Side-chain replacements in a nanobody against a bacteriophage protein

The target was a bacteriophage protein from Betaproteobacteria.

Target sequence: MANVPLTGTYISSDKNFTFKITSADASNGVIAGTYTTNYSPIGAFASEGNVGHYGWVFSKAQGKDGVAPFNISFGGSQRPDQRPYNIVDSWNGAYLTNNTIVAEGTRSFVNSDGVVEVGSLGTLKFTLG

Starting nanobody, numbered sequentially along the chain: QVQLQESGGGLVQAGGSLRLSCAASGSTSGIAVMGWYRQAPGKQRELVAAISRGGSANYANSVKGRFTISRDNAANTVYLQMNSLKPEDTAVYYCNVLSIRSPRDQRDYWGQGTQVTVSS

All structures and effects on binding described here were computed from models of the complex, not measured.

Design 1. S56N/L98F changed the nanobody's Ser56, which had no steady target contact in CDR2, and its Leu98, which lay in CDR3 against target Pro41 and Tyr85. The pair was predicted to be harmful, and the starting nanobody remained the running best. No reliable binding pose emerged. The larger ring at position 98 may have fitted poorly, but the two effects could not be separated.

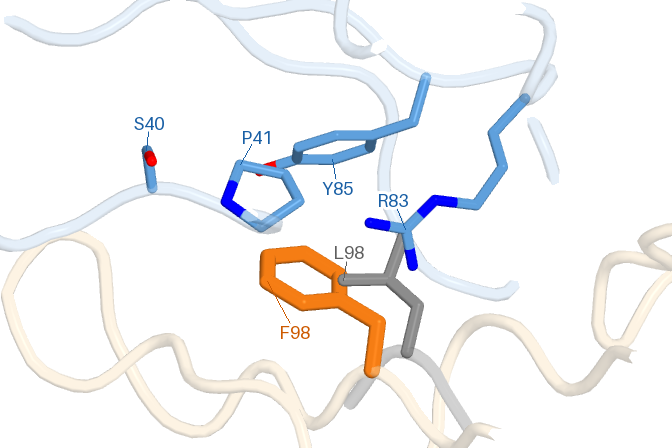
L98F beside target Pro41, Arg83 and Tyr85, with the old side chain in gray, the new one in orange and target residues in blue. Here and below, any dashes link polar atoms that lie close in one sampled model; some don't hold up in repeat predictions, and the text doesn't count them.

Design 2. A32T/R104Q replaced CDR1 Ala32, which touched target Ser112, and CDR3 Arg104, which rested on target Tyr39 and Leu121 and hydrogen-bonded to the Leu121 backbone. This too was predicted to be harmful. The nanobody could not be placed with confidence. Glutamine lacks arginine's reach and charge, a plausible cost, although the threonine may have contributed.

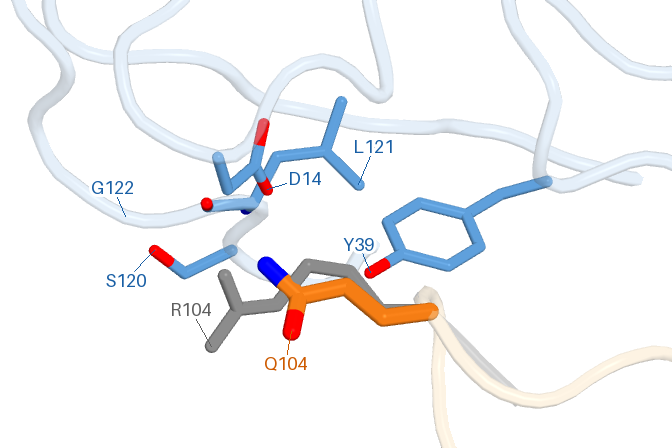
R104Q with target Asp14, Tyr39 and Leu121.

Design 3. I31Q/Q106L altered CDR1 Ile31, which grazed target Ser112, and CDR3 Gln106, which hydrogen-bonded to target Tyr85 and touched Phe109. Predicted to be helpful, the pair became the running best. Gln31 formed a backbone-to-backbone hydrogen bond with target Ser112, and Leu106 settled against target Tyr39 and Pro41. Elsewhere the nanobody gained packing against target Gln82, Arg107 and Asp113, while its Tyr37 left target Asp81 and its Asp108 left target Pro41. Leucine plausibly suited the nonpolar tyrosine and proline rings, but neither replacement was tested alone.

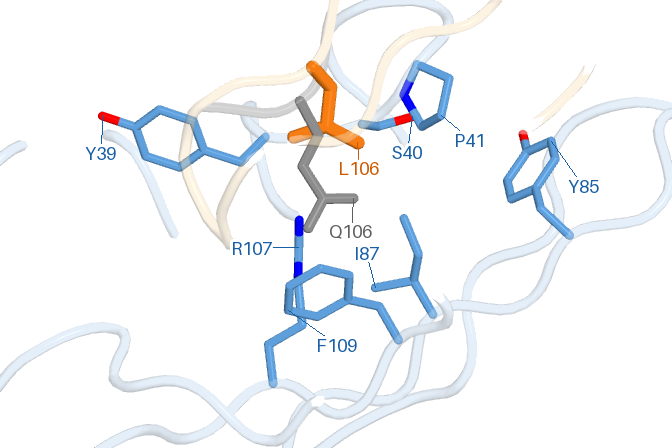
Q106L among target Tyr39, Pro41, Tyr85 and Phe109.

Design 4. A32V enlarged a CDR1 alanine that now only skimmed target Val110, Asn111 and Ser112. The replacement was predicted to be helpful and was carried forward. Val32 packed against target Val110 and Asn111, suggesting that its added methyl groups filled space that alanine had left open.

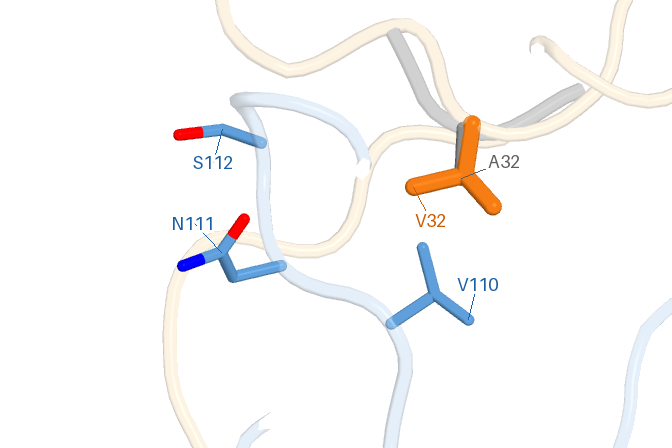
A32V beside target Val110, Asn111 and Ser112.

Design 5. S102G removed the side chain of a CDR3 serine in marginal contact with target Phe109. It was predicted to be harmless but brought no gain, so the running best kept serine. Glycine made the same faint contact, and the serine hydroxyl had probably contributed little.

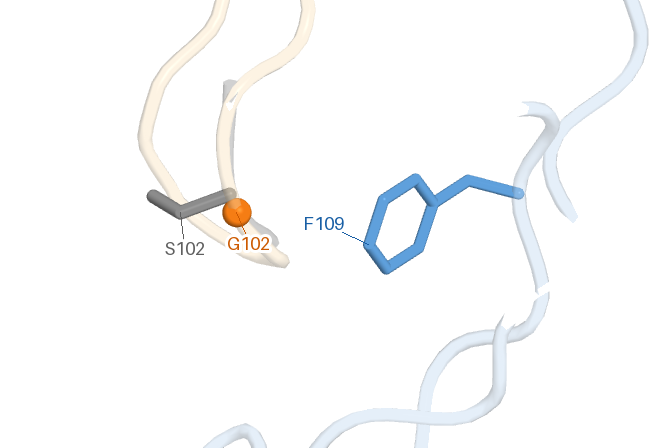
S102G next to target Phe109.

Design 6. R53S shortened a CDR2 arginine that leaned on target Asp113. This replacement was predicted to be helpful, giving a new running best. Ser53 hydrogen-bonded to the backbone of target Asn111 and Gly114 and packed against Ser112. The nanobody's Ile100 also reached target Ile87, although its Val32 lost target Val110. A short side chain ending in a hydroxyl seemed able to sit close to the backbone of this target turn, where arginine may have been too bulky.

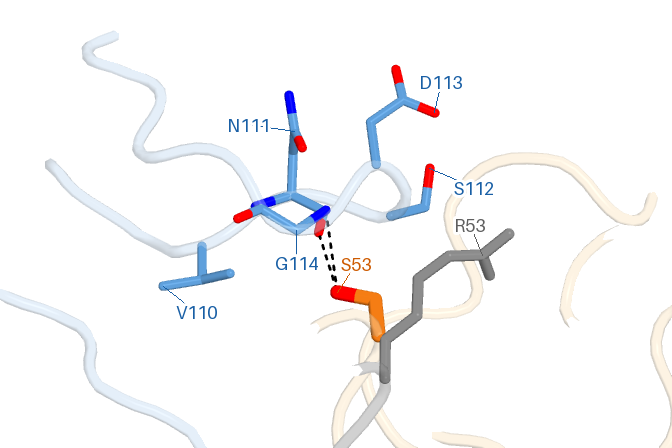
R53S with target Asn111, Ser112, Asp113 and Gly114.

Design 7. N58G/I100Y changed CDR2 Asn58, which hydrogen-bonded to the backbone of target Gln82 and touched Pro84, and CDR3 Ile100, which sat on target Ile87 and Phe109. The combination was predicted to be very harmful. Gly58 kept only glancing contacts, while Tyr100 lay against target Tyr85, Arg107 and Phe109. The nanobody's Val32 gained packing, but its Ser53 and Arg104 lost hydrogen bonds to target Gly114 and Tyr39, respectively. Removal of the amide, displacement by the larger ring, or both could have been responsible.

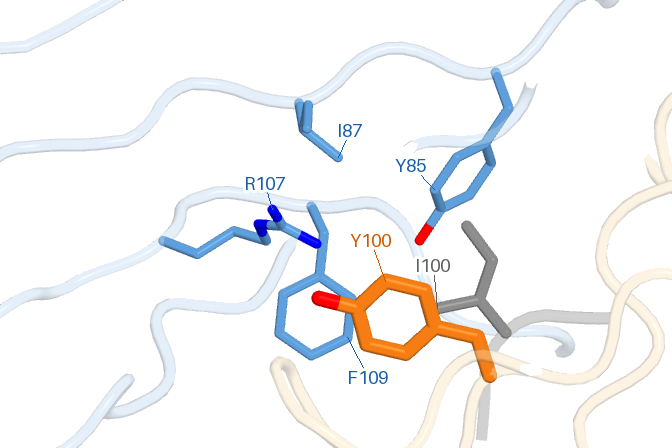
I100Y among target Tyr85, Ile87, Arg107 and Phe109.

Design 8. R104W/D108K replaced two charged CDR3 residues. In the running best, Arg104 formed a salt bridge with target Asp14 and hydrogen bonds to Tyr39 and the Leu121 backbone, while Asp108 paired with target Arg83. The predicted effect was severely harmful, and no dependable pose was found. Tryptophan could not reproduce the arginine's salt bridge, and lysine would bring a positive charge toward target Arg83, so either might have sufficed.

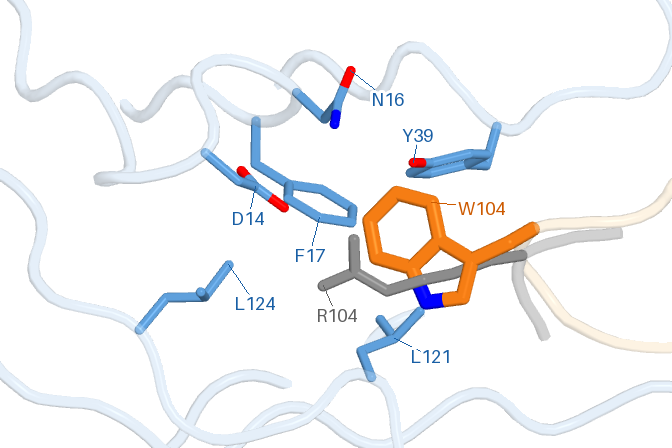
R104W, with the variant laid onto the earlier design's pose, near target Asp14, Phe17, Tyr39 and Leu121.

Design 9. G30L added a side chain where a CDR1 glycine had brushed target Ser112. It was predicted to be harmful. Leu30 reached target Asp113, but the nanobody's Ser53 lost its hydrogen bonds to target Asn111 and Gly114 and its contact with Ser112. A nonpolar contact with an acidic residue was probably poor compensation for that polar fit.

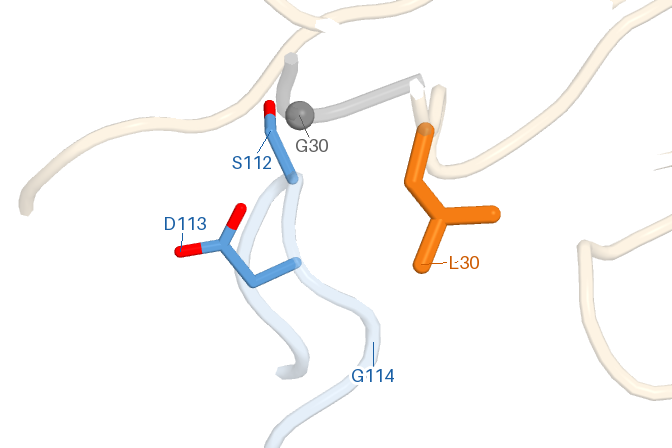
G30L, with the old binder laid onto the new pose, beside target Ser112, Asp113 and Gly114.

Design 10. S52F/G54T enlarged two CDR2 residues: Ser52, which rested on target Pro84, and Gly54, which just reached target Gly114. Together they were predicted to be highly harmful. Phe52 touched target Pro84 and Val110, and Thr54 grazed target Asp113. However, the nanobody's Val33 came away from target Arg83 and Pro84, and its framework Leu47 from target Gln82. The added bulk may have held the nanobody off this target loop.

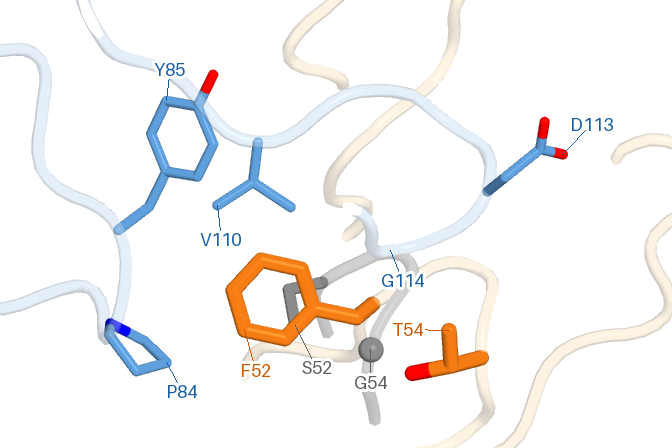
S52F/G54T with target Pro84, Val110, Asp113 and Gly114.

Design 11. V33I/L106E changed CDR1 Val33, which lay against target Arg83, Pro84 and Tyr85, and CDR3 Leu106, which covered target Tyr39, Ser40 and Pro41. This design was predicted to be very harmful, and its placement on the target was uncertain. Burying a carboxylate against largely nonpolar rings would be costly, though the extra carbon at position 33 might also have caused crowding.

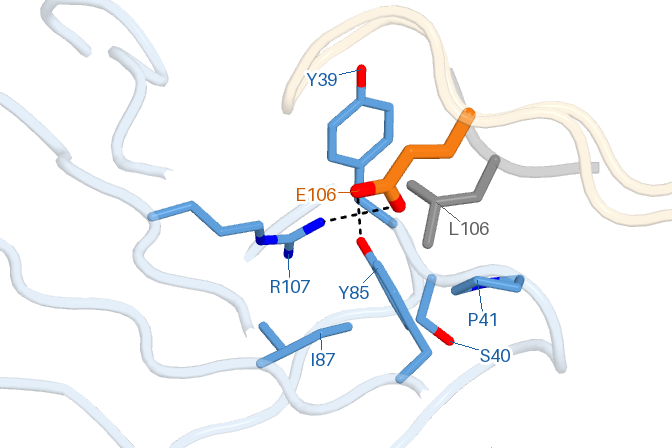
L106E near target Tyr39, Ser40 and Pro41.

Design 12. L98F, now made alone, replaced the CDR3 leucine lodged against target Pro41, Arg83 and Tyr85. It was predicted to be strongly harmful. Phe98 retained target Pro41 and Tyr85 but not Arg83. Farther away, the nanobody's Val32 lost its packing with target Asn111, and its Ser53 lost its hold on target Asn111 and Ser112. The rigid ring probably shifted the way the nanobody sat, which could also account for design 1.

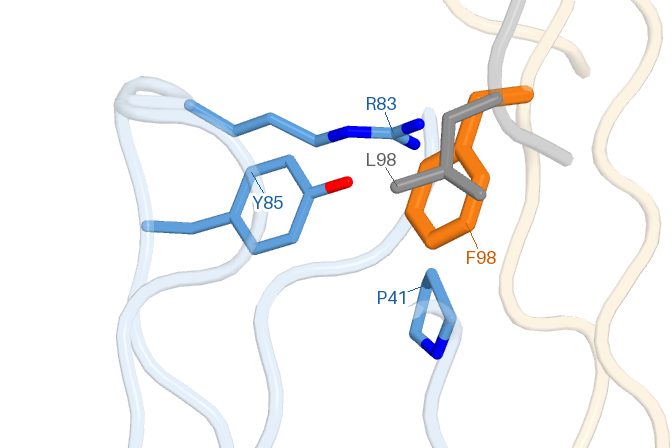
L98F with target Pro41, Arg83 and Tyr85.

Design 13. P103L replaced a CDR3 proline that hydrogen-bonded through its backbone to target Arg107 and nestled against Arg107, Gly119, Ser120 and Leu121. A very harmful effect was predicted. Leu103 kept the hydrogen bond and touched target Phe109, Gly119 and Ser120. Framework contacts moved from target Gln82 to Asp81, and the nanobody's Ser53 and Ile100 lost their links to target Asn111 and Ile87, respectively. Proline's compact ring may have held CDR3 in a shape that suited the rest of the interface.

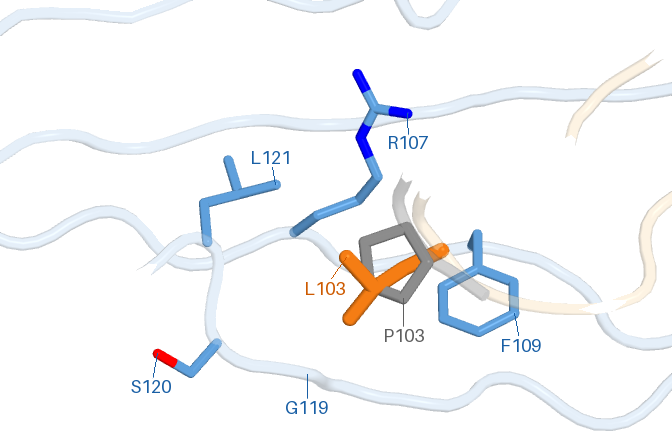
P103L among target Arg107, Phe109, Gly119, Ser120 and Leu121.

Design 14. L98V/I100Y shortened CDR3 Leu98, which touched target Pro41, Arg83 and Tyr85, and enlarged the nearby Ile100, which touched target Ile87 and Phe109. The pair was predicted to be severely harmful and gave no trustworthy pose. Valine may have fallen short of the surface that leucine covered. Tyrosine at position 100 was also suspect after design 7, although it was never tested alone.

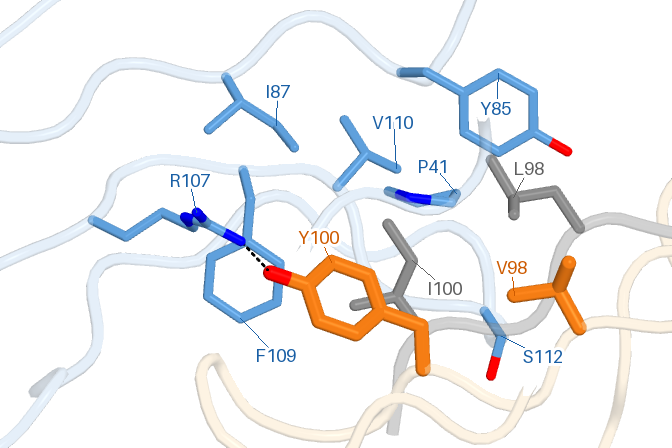
L98V/I100Y with target Pro41, Tyr85, Ile87 and Phe109.

Design 15. D108R reversed the charge of the CDR3 aspartate that formed a salt bridge with target Arg83. The reversal was predicted to be highly harmful, and the complex could not be modelled with confidence. Repulsion from target Arg83, perhaps compounded by the longer side chain, was the likely cause and would apply equally to the lysine in design 8.

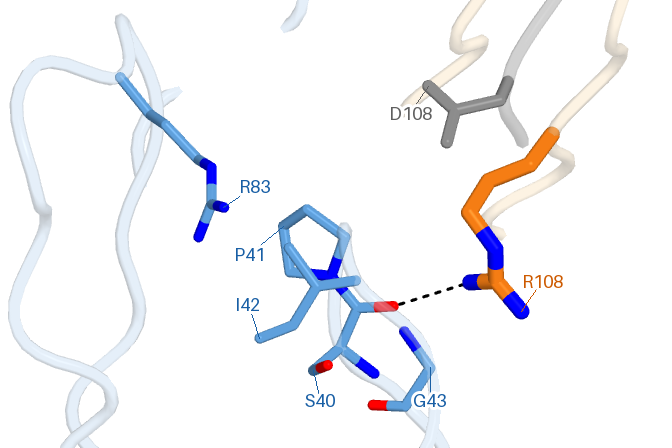
D108R near target Pro41 and Arg83.

Design 16. Q31I/D108N restored the original isoleucine in CDR1, where glutamine now only grazed target Ser112, and neutralized the CDR3 aspartate paired with target Arg83. The design was predicted to be helpful and became the running best. Ile31 remained peripheral, while Asn108 hydrogen-bonded to target Arg83 and the Pro41 backbone. The nanobody's Ile100 lost target Ile87, and its Arg104 lost the hydrogen bond to target Tyr39. An amide can both donate and accept hydrogen bonds, which may have outweighed the lost salt bridge, though a contribution from Ile31 could not be excluded.

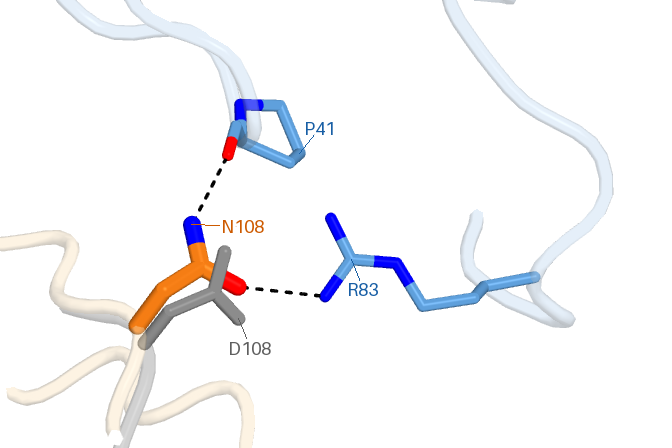
D108N with target Pro41 and Arg83.

Design 17. I31N/R104S changed CDR1 Ile31, in slight contact with target Ser112, and CDR3 Arg104. That arginine paired with target Asp14, lay against Phe17, Tyr39 and Leu121, and hydrogen-bonded to the Leu121 backbone. These replacements were predicted to be very harmful and left no convincing pose. Serine offers neither arginine's charge nor its long packing surface, which seemed the likelier explanation, although the effect was not isolated.

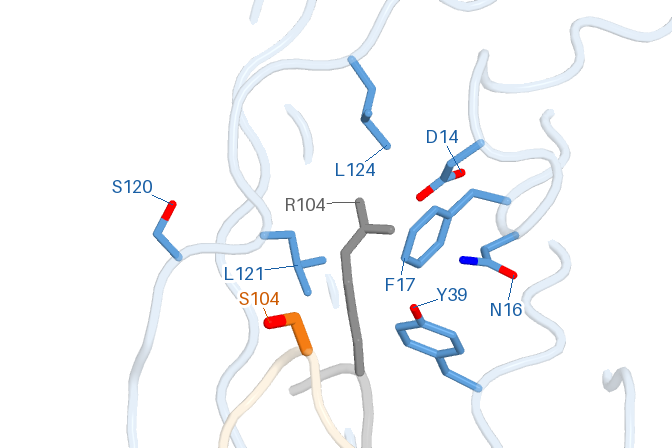
R104S among target Asp14, Phe17, Tyr39 and Leu121.

Design 16 was the best overall. It differed from the start by A32V/R53S/Q106L/D108N, a set predicted to be very helpful, and its interface was modelled with confidence.

Final sequence: QVQLQESGGGLVQAGGSLRLSCAASGSTSGIVVMGWYRQAPGKQRELVAAISSGGSANYANSVKGRFTISRDNAANTVYLQMNSLKPEDTAVYYCNVLSIRSPRDLRNYWGQGTQVTVSS

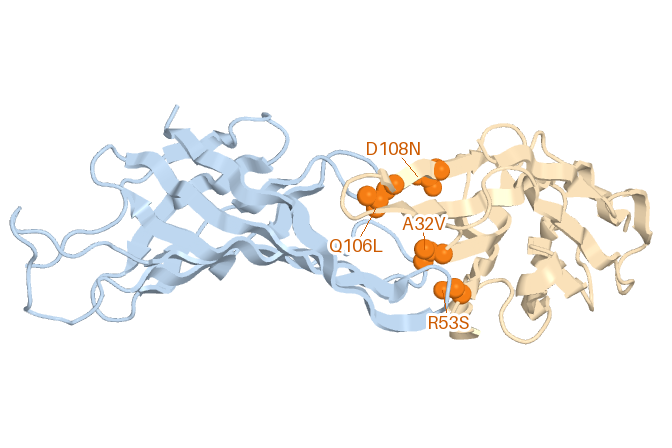
The whole final complex, with the target in pale blue, the nanobody in pale orange and side chains that differ from the start as orange spheres.

The predictions favored an interface carried largely by CDR3. Its nonpolar contacts came from medium-sized aliphatic side chains: Leu98 on target Pro41 and Tyr85, Ile100 on target Phe109, and Leu106 on target Tyr39 through Pro41. Proline suited position 103, against target Arg107 and Gly119 through Leu121. Position 104 appeared to need a long, positive side chain reaching target Asp14, and position 108 a short hydrogen-bonding partner for target Arg83, with no need for a negative charge. In CDR1 and CDR2, the models favored compact residues: Val32 and Ser53 at the target's Asn111 to Gly114 turn, and Val33, Ser52 and Asn58 along its Gln82 to Tyr85 loop, supported by framework Tyr37 and Leu47.

The clearest things to avoid in the nanobody were a positive charge at 108, phenylalanine at 98, and leucine at 103 or, less severely, at 30. Paired replacements also cautioned against removing Arg104, putting an acid at 106, or adding bulk at 52, 54 or 100. Across these predictions, a new local contact was of little value when it unsettled the fit elsewhere.